Mutational analysis of a minibinder against a DUF7352 domain-containing protein

The target was a DUF7352 domain-containing protein from Pseudomonadota.

Target sequence: MRIWKFPLVVTDRQSVLMPAGANLLDVQMQGDECCLWALCDEKAPLSTRHLAMYGTGNPMPDNPGKYVATFQMRGGSLVFHAFESPDLTYTGH

Starting binder sequence: PTLVIDVSDEAAEVIARRPEPLVRVVEEAFEEIGDLEEVRLLLPRPLSEENFRRIRDALERAGFSAEQIKEGGKWYIVIERAQ

Structure prediction before any mutation:
């Protein structure tokens, strides 16, 4: 088991390729990079996981999935909340 | 539409050695999303020529084309159905 760091984009929906069964730990800004840390079983096959990001005050869906983290940008003037979406559906932009 | 999949440095090394799980993910994406035009792997840094070739060759055997590009300051592998 090892902790891996994944680059993220600050966007509504995205997918991440990681070892199956990885435990999502946190999302933070590391400088200008948005990063996800996850505890990974290096022996497990890679598969996709899905994240959604919501700004504070934005409308939420009825089932937003499992909460992962809250992170800040621009000295705290932008605040986002990351969830793991249970859905396979995505929006490409 | 485009599906973007984020890839860590560690995941990139794994798929270069064993690309089959990536190929399966790509196949499933194109099957499940009927109007999907491309899959993009977002990379923290460009793959070496050798690692890119290994991944591209596996994708081509499965019926997909792949190109490594830099766009908007970010590195991607762009994957589409082959002609």
């Amino acid at each position: 088991m090892r902790i891996w760091k994944f680059p993220l984009v600050v966007t509504d929906r995205q997918s991440v390729l990681m070892p199956a069964g990885a435990n999502l730990l946190d999302v933070q800004m590391q400088g200008d990079e948005c990063c996800l840390w996850a505890l990974c079983d290096e022996k497990a096959p890679l598969s996709t996981r899905h994240l959604a990001m919501y700004g504070t005050g934005n409308p939420m869906p009825d089932n937003p999935g499992k909460y992962v983290a809250t992170f800040q940008m621009r000295g705290g003037s932008l605040v986002f909340h990351a969830f793991e979406s249970p859905d396979l559906t995505y929006t490409g932009h | 539409p485009t599906l973007v999949i984020d890839v860590s440095d560690e995941a990139a090394e794994v798929i270069a050695r064993r690309p089959e799980p990536l190929v399966r993910v790509v196949e499933e994406a194109f099957e499940e999303i009927g109007d999907l035009e491309e899959v993009r792997l977002l990379l923290p840094r460009p793959l070496s020529e050798e690692n890119f070739r290994r991944i591209r060759d596996a994708l081509e055997r499965a019926g997909f084309s792949a190109e490594q590009i830099k766009e908007g300051g970010k590195w991607y592998i762009v994957i589409e159905r082959a002609q």

All structures and binding outcomes described here were computed, and none was measured in an assay.

1. A11->L: predicted binding held steady against the starting binder, which remained the template. In the binder's first helix, alanine had only grazed target W4, L17 and L46, whereas leucine packed against them. Binder V25 gained contacts, but binder E10 and V14 lost theirs, so the extra bulk seemed to redistribute packing without improving it.

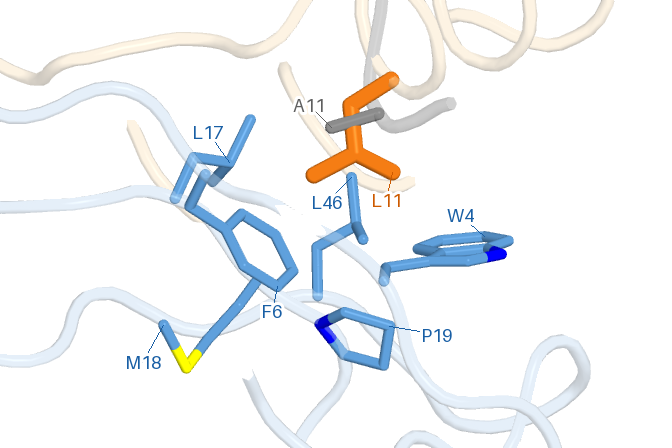
A11->L beside target W4, L17 and L46, with the old side chain in gray, the new one in orange and target residues in blue. Dashes in these pictures mark polar contacts in a single prediction; some don't hold up in repeat predictions, and the text doesn't count them.

2. With V4->G and E10->W, one would expect far weaker binding than the template's, and the pair was discarded. Glycine kept the first strand's backbone hydrogen bond to target S15, while tryptophan reached beyond target W4 to P19 and L46. The pose shifted, and binder P44 left target P7. Either a more flexible strand or an oversized helix residue could have been responsible.

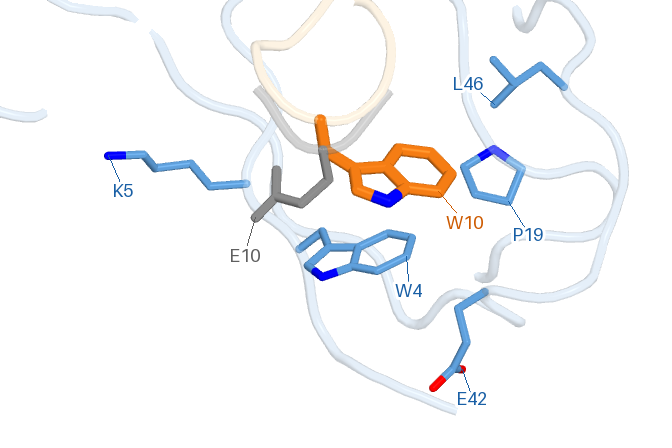
E10->W with target W4, P19 and L46.

3. The design carrying D6->N and N51->S may well bind as tightly as the template, by prediction, and was not adopted. Asparagine preserved the backbone pairing with target S15 and L17 and added hydrogen bonds to target Q14 and the P7 backbone. Packing on target L8 and P7 was lost, perhaps offsetting these bonds. Binder position 51, in the third helix, made no lasting contact in either form.

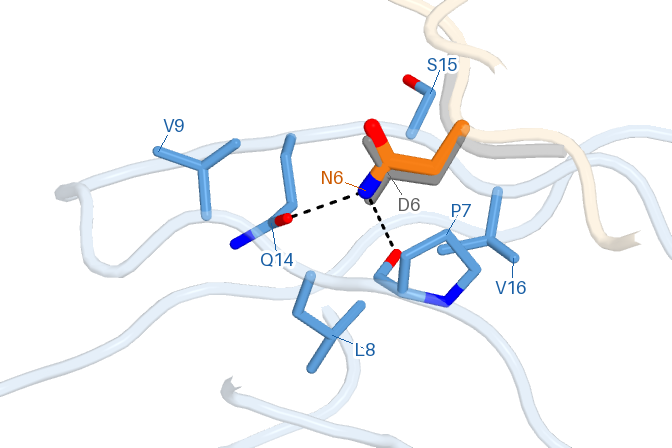
D6->N among target P7, Q14, S15 and V16.

4. The combined effect of L3->W and D6->N on predicted binding was favorable, and this design became the template. Leucine in the first strand had scarcely reached target S15; tryptophan packed against target S15 and T48 and hydrogen-bonded to S15 and the T89 backbone. Binder N6 behaved as before. Since it had brought no gain in design 3, tryptophan was the likelier contributor, although it was not tested alone.

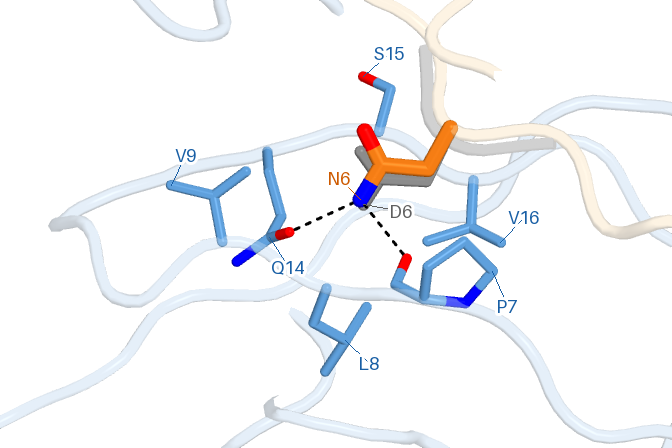
D6->N with target P7, L8, Q14 and V16.

5. W3->L with V4->I appeared, in the model, to compromise binding severely, and the template was kept. Leucine gave up the indole's packing and hydrogen bonds, merely brushing target S15 and T89. Isoleucine lost the backbone hydrogen bond that binder V4 had made to target T91 in this template. Both mutations loosened the start of the strand, and their shares could not be separated.

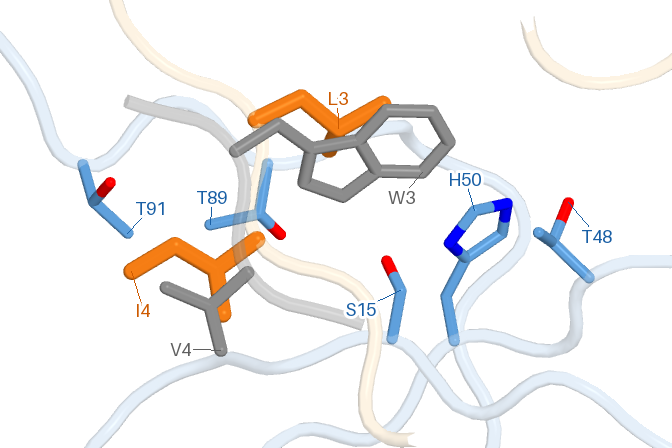
W3->L and V4->I near target S15, T48, T89 and T91.

6. After L22->R and L42->Y, predicted affinity was greatly reduced, and both were dropped. Binder L22, in the second helix, had made no sustained contact, and binder L42, in the second strand, had only skimmed target V9. The mutant could not be placed reliably on the target, so contacts offered no explanation. Disruption of the binder's own hydrophobic packing was one possibility.

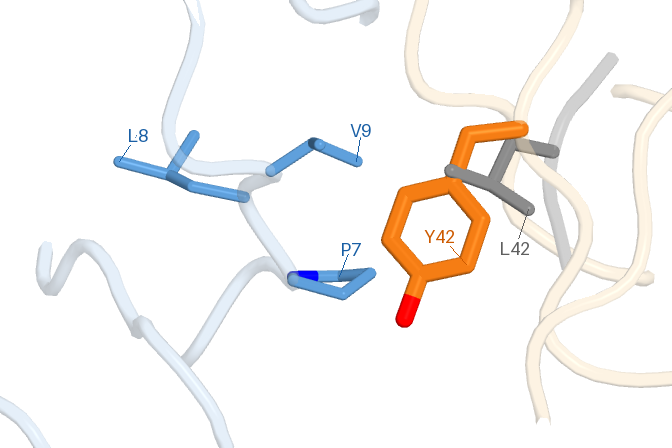
L42->Y near target P7, L8 and V9.

7. E10->Q: predicted binding improved, giving a new template. Glutamate and glutamine both lay against target W4, so the contacts did not account for the gain. The mutation removed a negative charge while preserving side-chain length, which suggested that a carboxylate was poorly suited to the neighborhood of this aromatic ring.

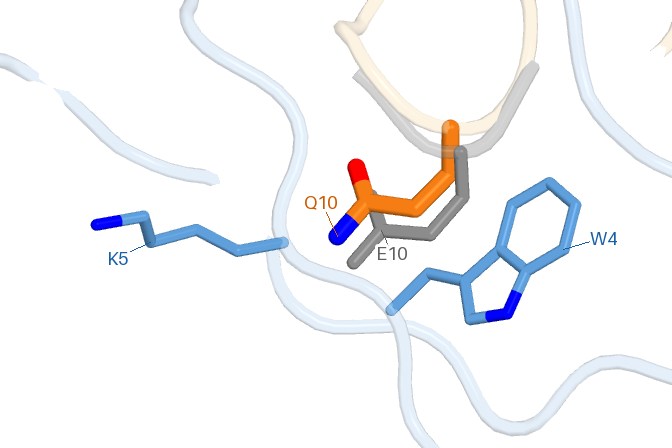
E10->Q beside target W4 and K5.

8. With V7->T and S8->N, one would expect binding about as tight as the template's, and neither was retained. Threonine, in the first strand, exchanged valine's packing on target L17 for a hydrogen bond to its backbone. Asparagine, in the following loop, stayed against target F6 and bonded to the target K5 backbone. Binder A11 and I15 also gained packing. The new polar contacts may only have repaid the cost of shedding water.

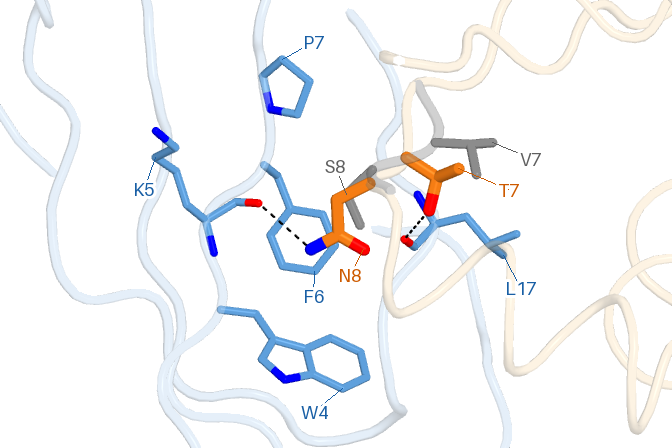
V7->T and S8->N with target K5, F6 and L17.

9. The design carrying W3->H and P21->V may well bind far less tightly than the template, according to the prediction, and was set aside. Histidine kept a hydrogen bond to target S15 but packed on target Q14 and L88 instead of S15, T48 and Y90. Valine, in the second helix, held target L46 but lost P45. Binder I5 also came away from target V16, L17 and T48, a loss of central hydrophobic packing that plausibly mattered, whichever mutation caused it.

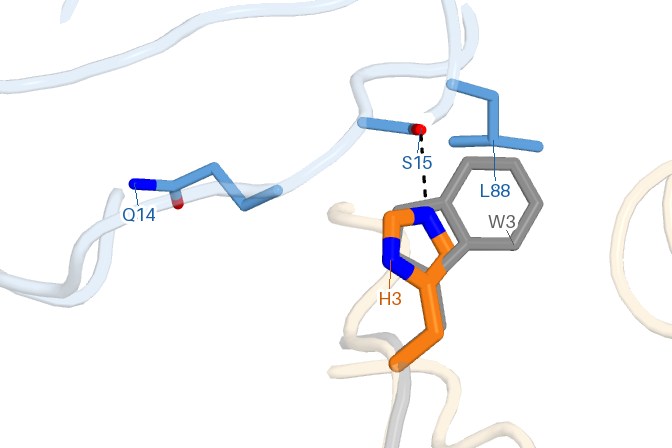
W3->H with target Q14, S15 and L88, the old binder laid onto the new pose.

10. The joint effect of P21->L and P44->V on computed binding was favorable, and both entered the template. Leucine covered target P45 and L46, as proline had, while valine turned a binder loop's glancing contact with target P7 into proper packing. Binder W3 gained target H50 and binder V25 gained target L17, although binder N6 lost its bond to the target P7 backbone. Better nonpolar coverage was a plausible cause, but neither mutation was isolated.

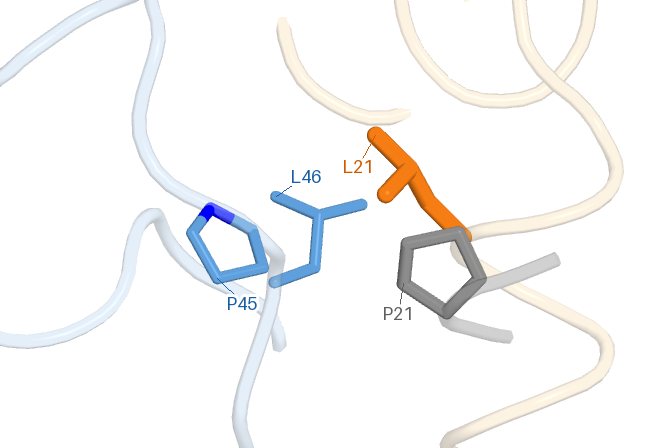
P21->L against target P45 and L46.

11. A11->Y with L21->F appeared to weaken predicted binding sharply, leaving the template in place. Tyrosine spread across target W4, L17, M18, P19 and L46, far beyond alanine's reach, and phenylalanine kept leucine's partners, target P45 and L46. Binder V14 lost target L46. Aromatic rings converging on that residue may have crowded the helices, despite the broader contact.

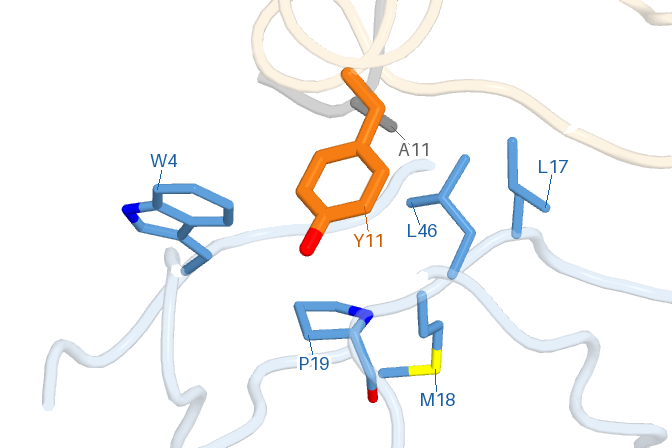
A11->Y among target W4, L17, M18, P19 and L46.

12. After W3->L, Q10->R and A11->V, predicted affinity improved, and all three were carried forward. Arginine lay on target W4 as glutamine had, possibly adding a cation–π attraction, and valine packed on target L17, which alanine had only grazed. Leucine surrendered tryptophan's interactions with target S15, T48 and H50. Credit could not be assigned individually, but tryptophan was evidently dispensable here, which cast suspicion on V4->I in design 5.

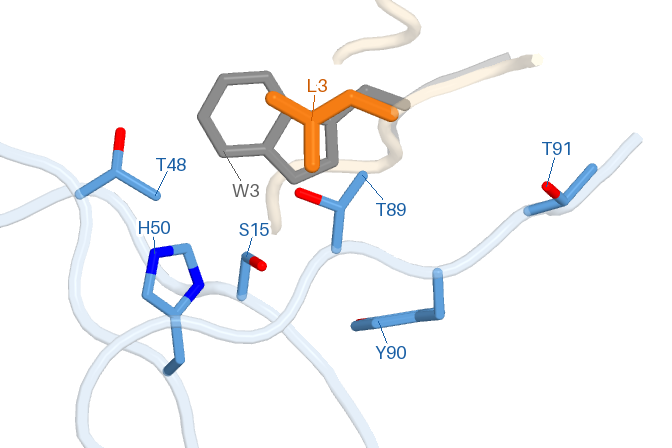
W3->L near target S15, T48, H50, T89 and Y90.

13. L21->R: predicted binding held steady, and the template kept leucine. Arginine lost target P45 but still packed on target L46 and hydrogen-bonded to the target A44 backbone. Its long aliphatic stem and polar tip apparently made an even trade, suggesting that this position did not require a purely hydrophobic residue.

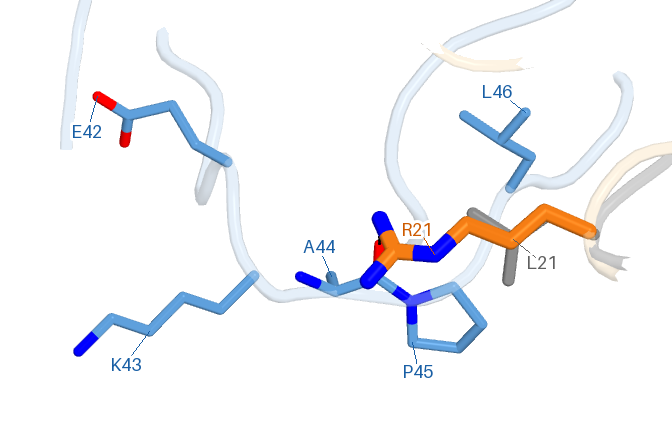
L21->R with target A44, P45 and L46.

14. One would expect the R40->Y design to bind about as tightly as the template, which was retained. Neither side chain at this position in the binder's second strand engaged the target persistently, so replacing a charge with an aromatic ring probably had little bearing on the interface.

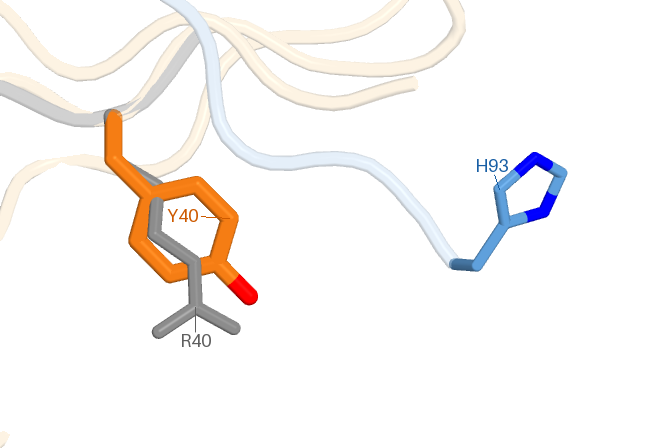
R40->Y with target H93.

15. The design carrying R24->E and I33->T may well match the template in predicted binding, and did not replace it. Glutamate, in the second helix, lost arginine's faint contact with target P45. Threonine, in a binder loop, packed on target Y90, which isoleucine no longer held in this template. Both sites seemed peripheral, though opposing effects could not be excluded.

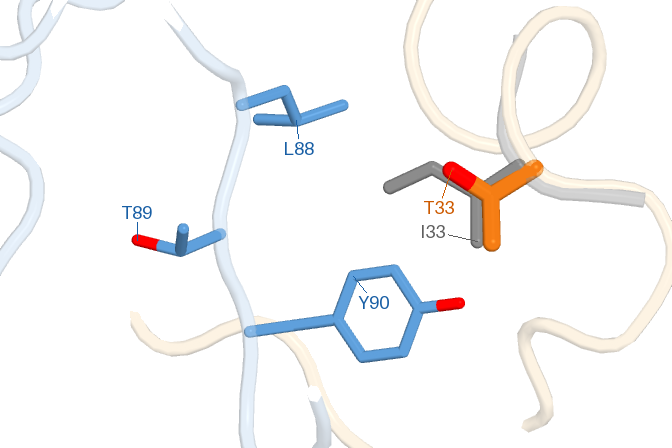
I33->T near target L88, T89 and Y90.

16. The effect of R24->Q and K74->F on modelled binding was neutral, and neither was kept. Glutamine brushed target P45 just as arginine had, and binder position 74, in the fourth strand, formed no stable contact with either side chain. Binder I33 regained target Y90, again without apparent benefit.

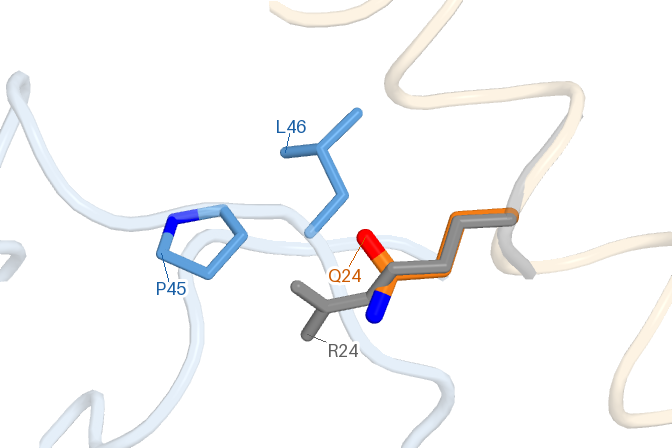
R24->Q beside target P45 and L46.

17. K74->Y appeared to be neutral for predicted binding, so the template stood. Like lysine and phenylalanine before it, tyrosine found no consistent partner on the target, indicating that an aromatic ring had little to offer at this position.

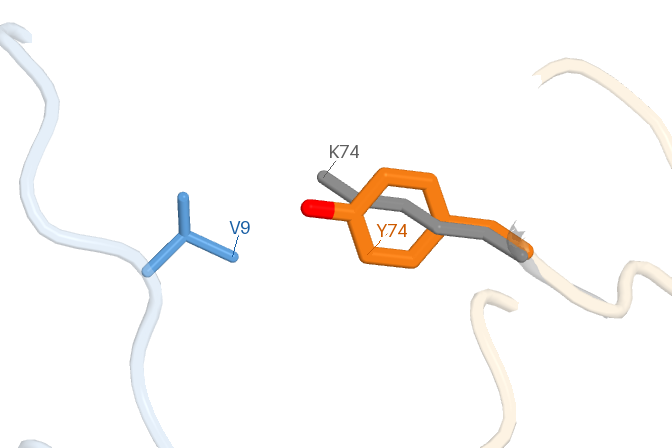
K74->Y with target V9.

18. After I5->V and E71->Q, predicted affinity was essentially unchanged, and the template was retained. Valine preserved isoleucine's packing on target S15, V16, L17 and T48, suggesting that the smaller β-branched side chain sufficed. Binder position 71, in the third strand, had no lasting contact before or after.

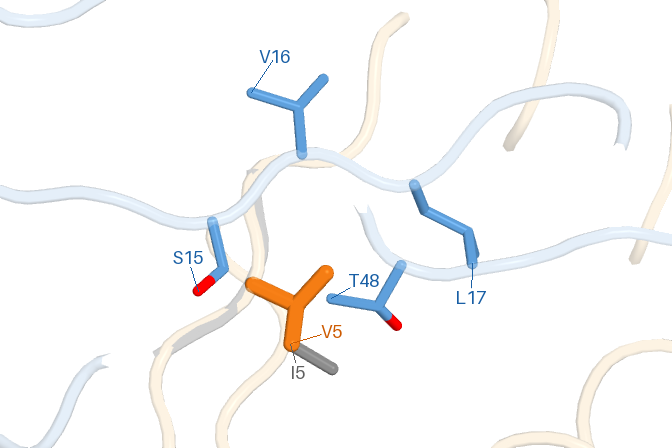
I5->V against target S15, V16, L17 and T48.

Design 12 was the best overall, with a confidently modelled interface and far stronger predicted binding than the starting binder. Its net mutations were D6->N, E10->R, A11->V, P21->L and P44->V, position 3 having returned to leucine.

Final binder sequence: PTLVINVSDRVAEVIARRPELLVRVVEEAFEEIGDLEEVRLLLVRPLSEENFRRIRDALERAGFSAEQIKEGGKWYIVIERAQ

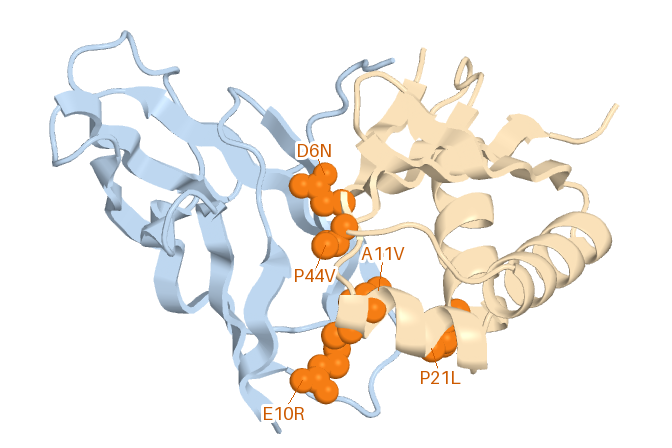
The final complex, with the target in pale blue, the binder in pale orange and side chains differing from the start as orange spheres.

The predictions favored a binder whose first strand paired with the target backbone at S15 and L17. That strand carried isoleucine or valine at position 5 against target S15, V16, L17 and T48, asparagine at 6 bonding to target Q14, and valine at 7 on target L17, followed by binder S8 on target F6. Beside target W4, glutamine was preferred to glutamate at binder position 10, and arginine featured in the best design. Moderate nonpolar side chains at binder positions 11, 21 and 25 covered target L17, P45 and L46, although arginine also served at 21. Substitutions at binder positions 24, 33, 40, 51, 71 and 74 offered no evident gain.

The predictions argued for caution over replacing binder V4, L22 or L42, placing aromatic rings at 10, 11 or 21, and combining H3 with V21. Each of these large losses arose from paired mutations, so no single substitution was proven responsible. Overall, the models favored an intact strand pairing flanked by modestly sized side chains over added bulk or additional hydrogen bonds.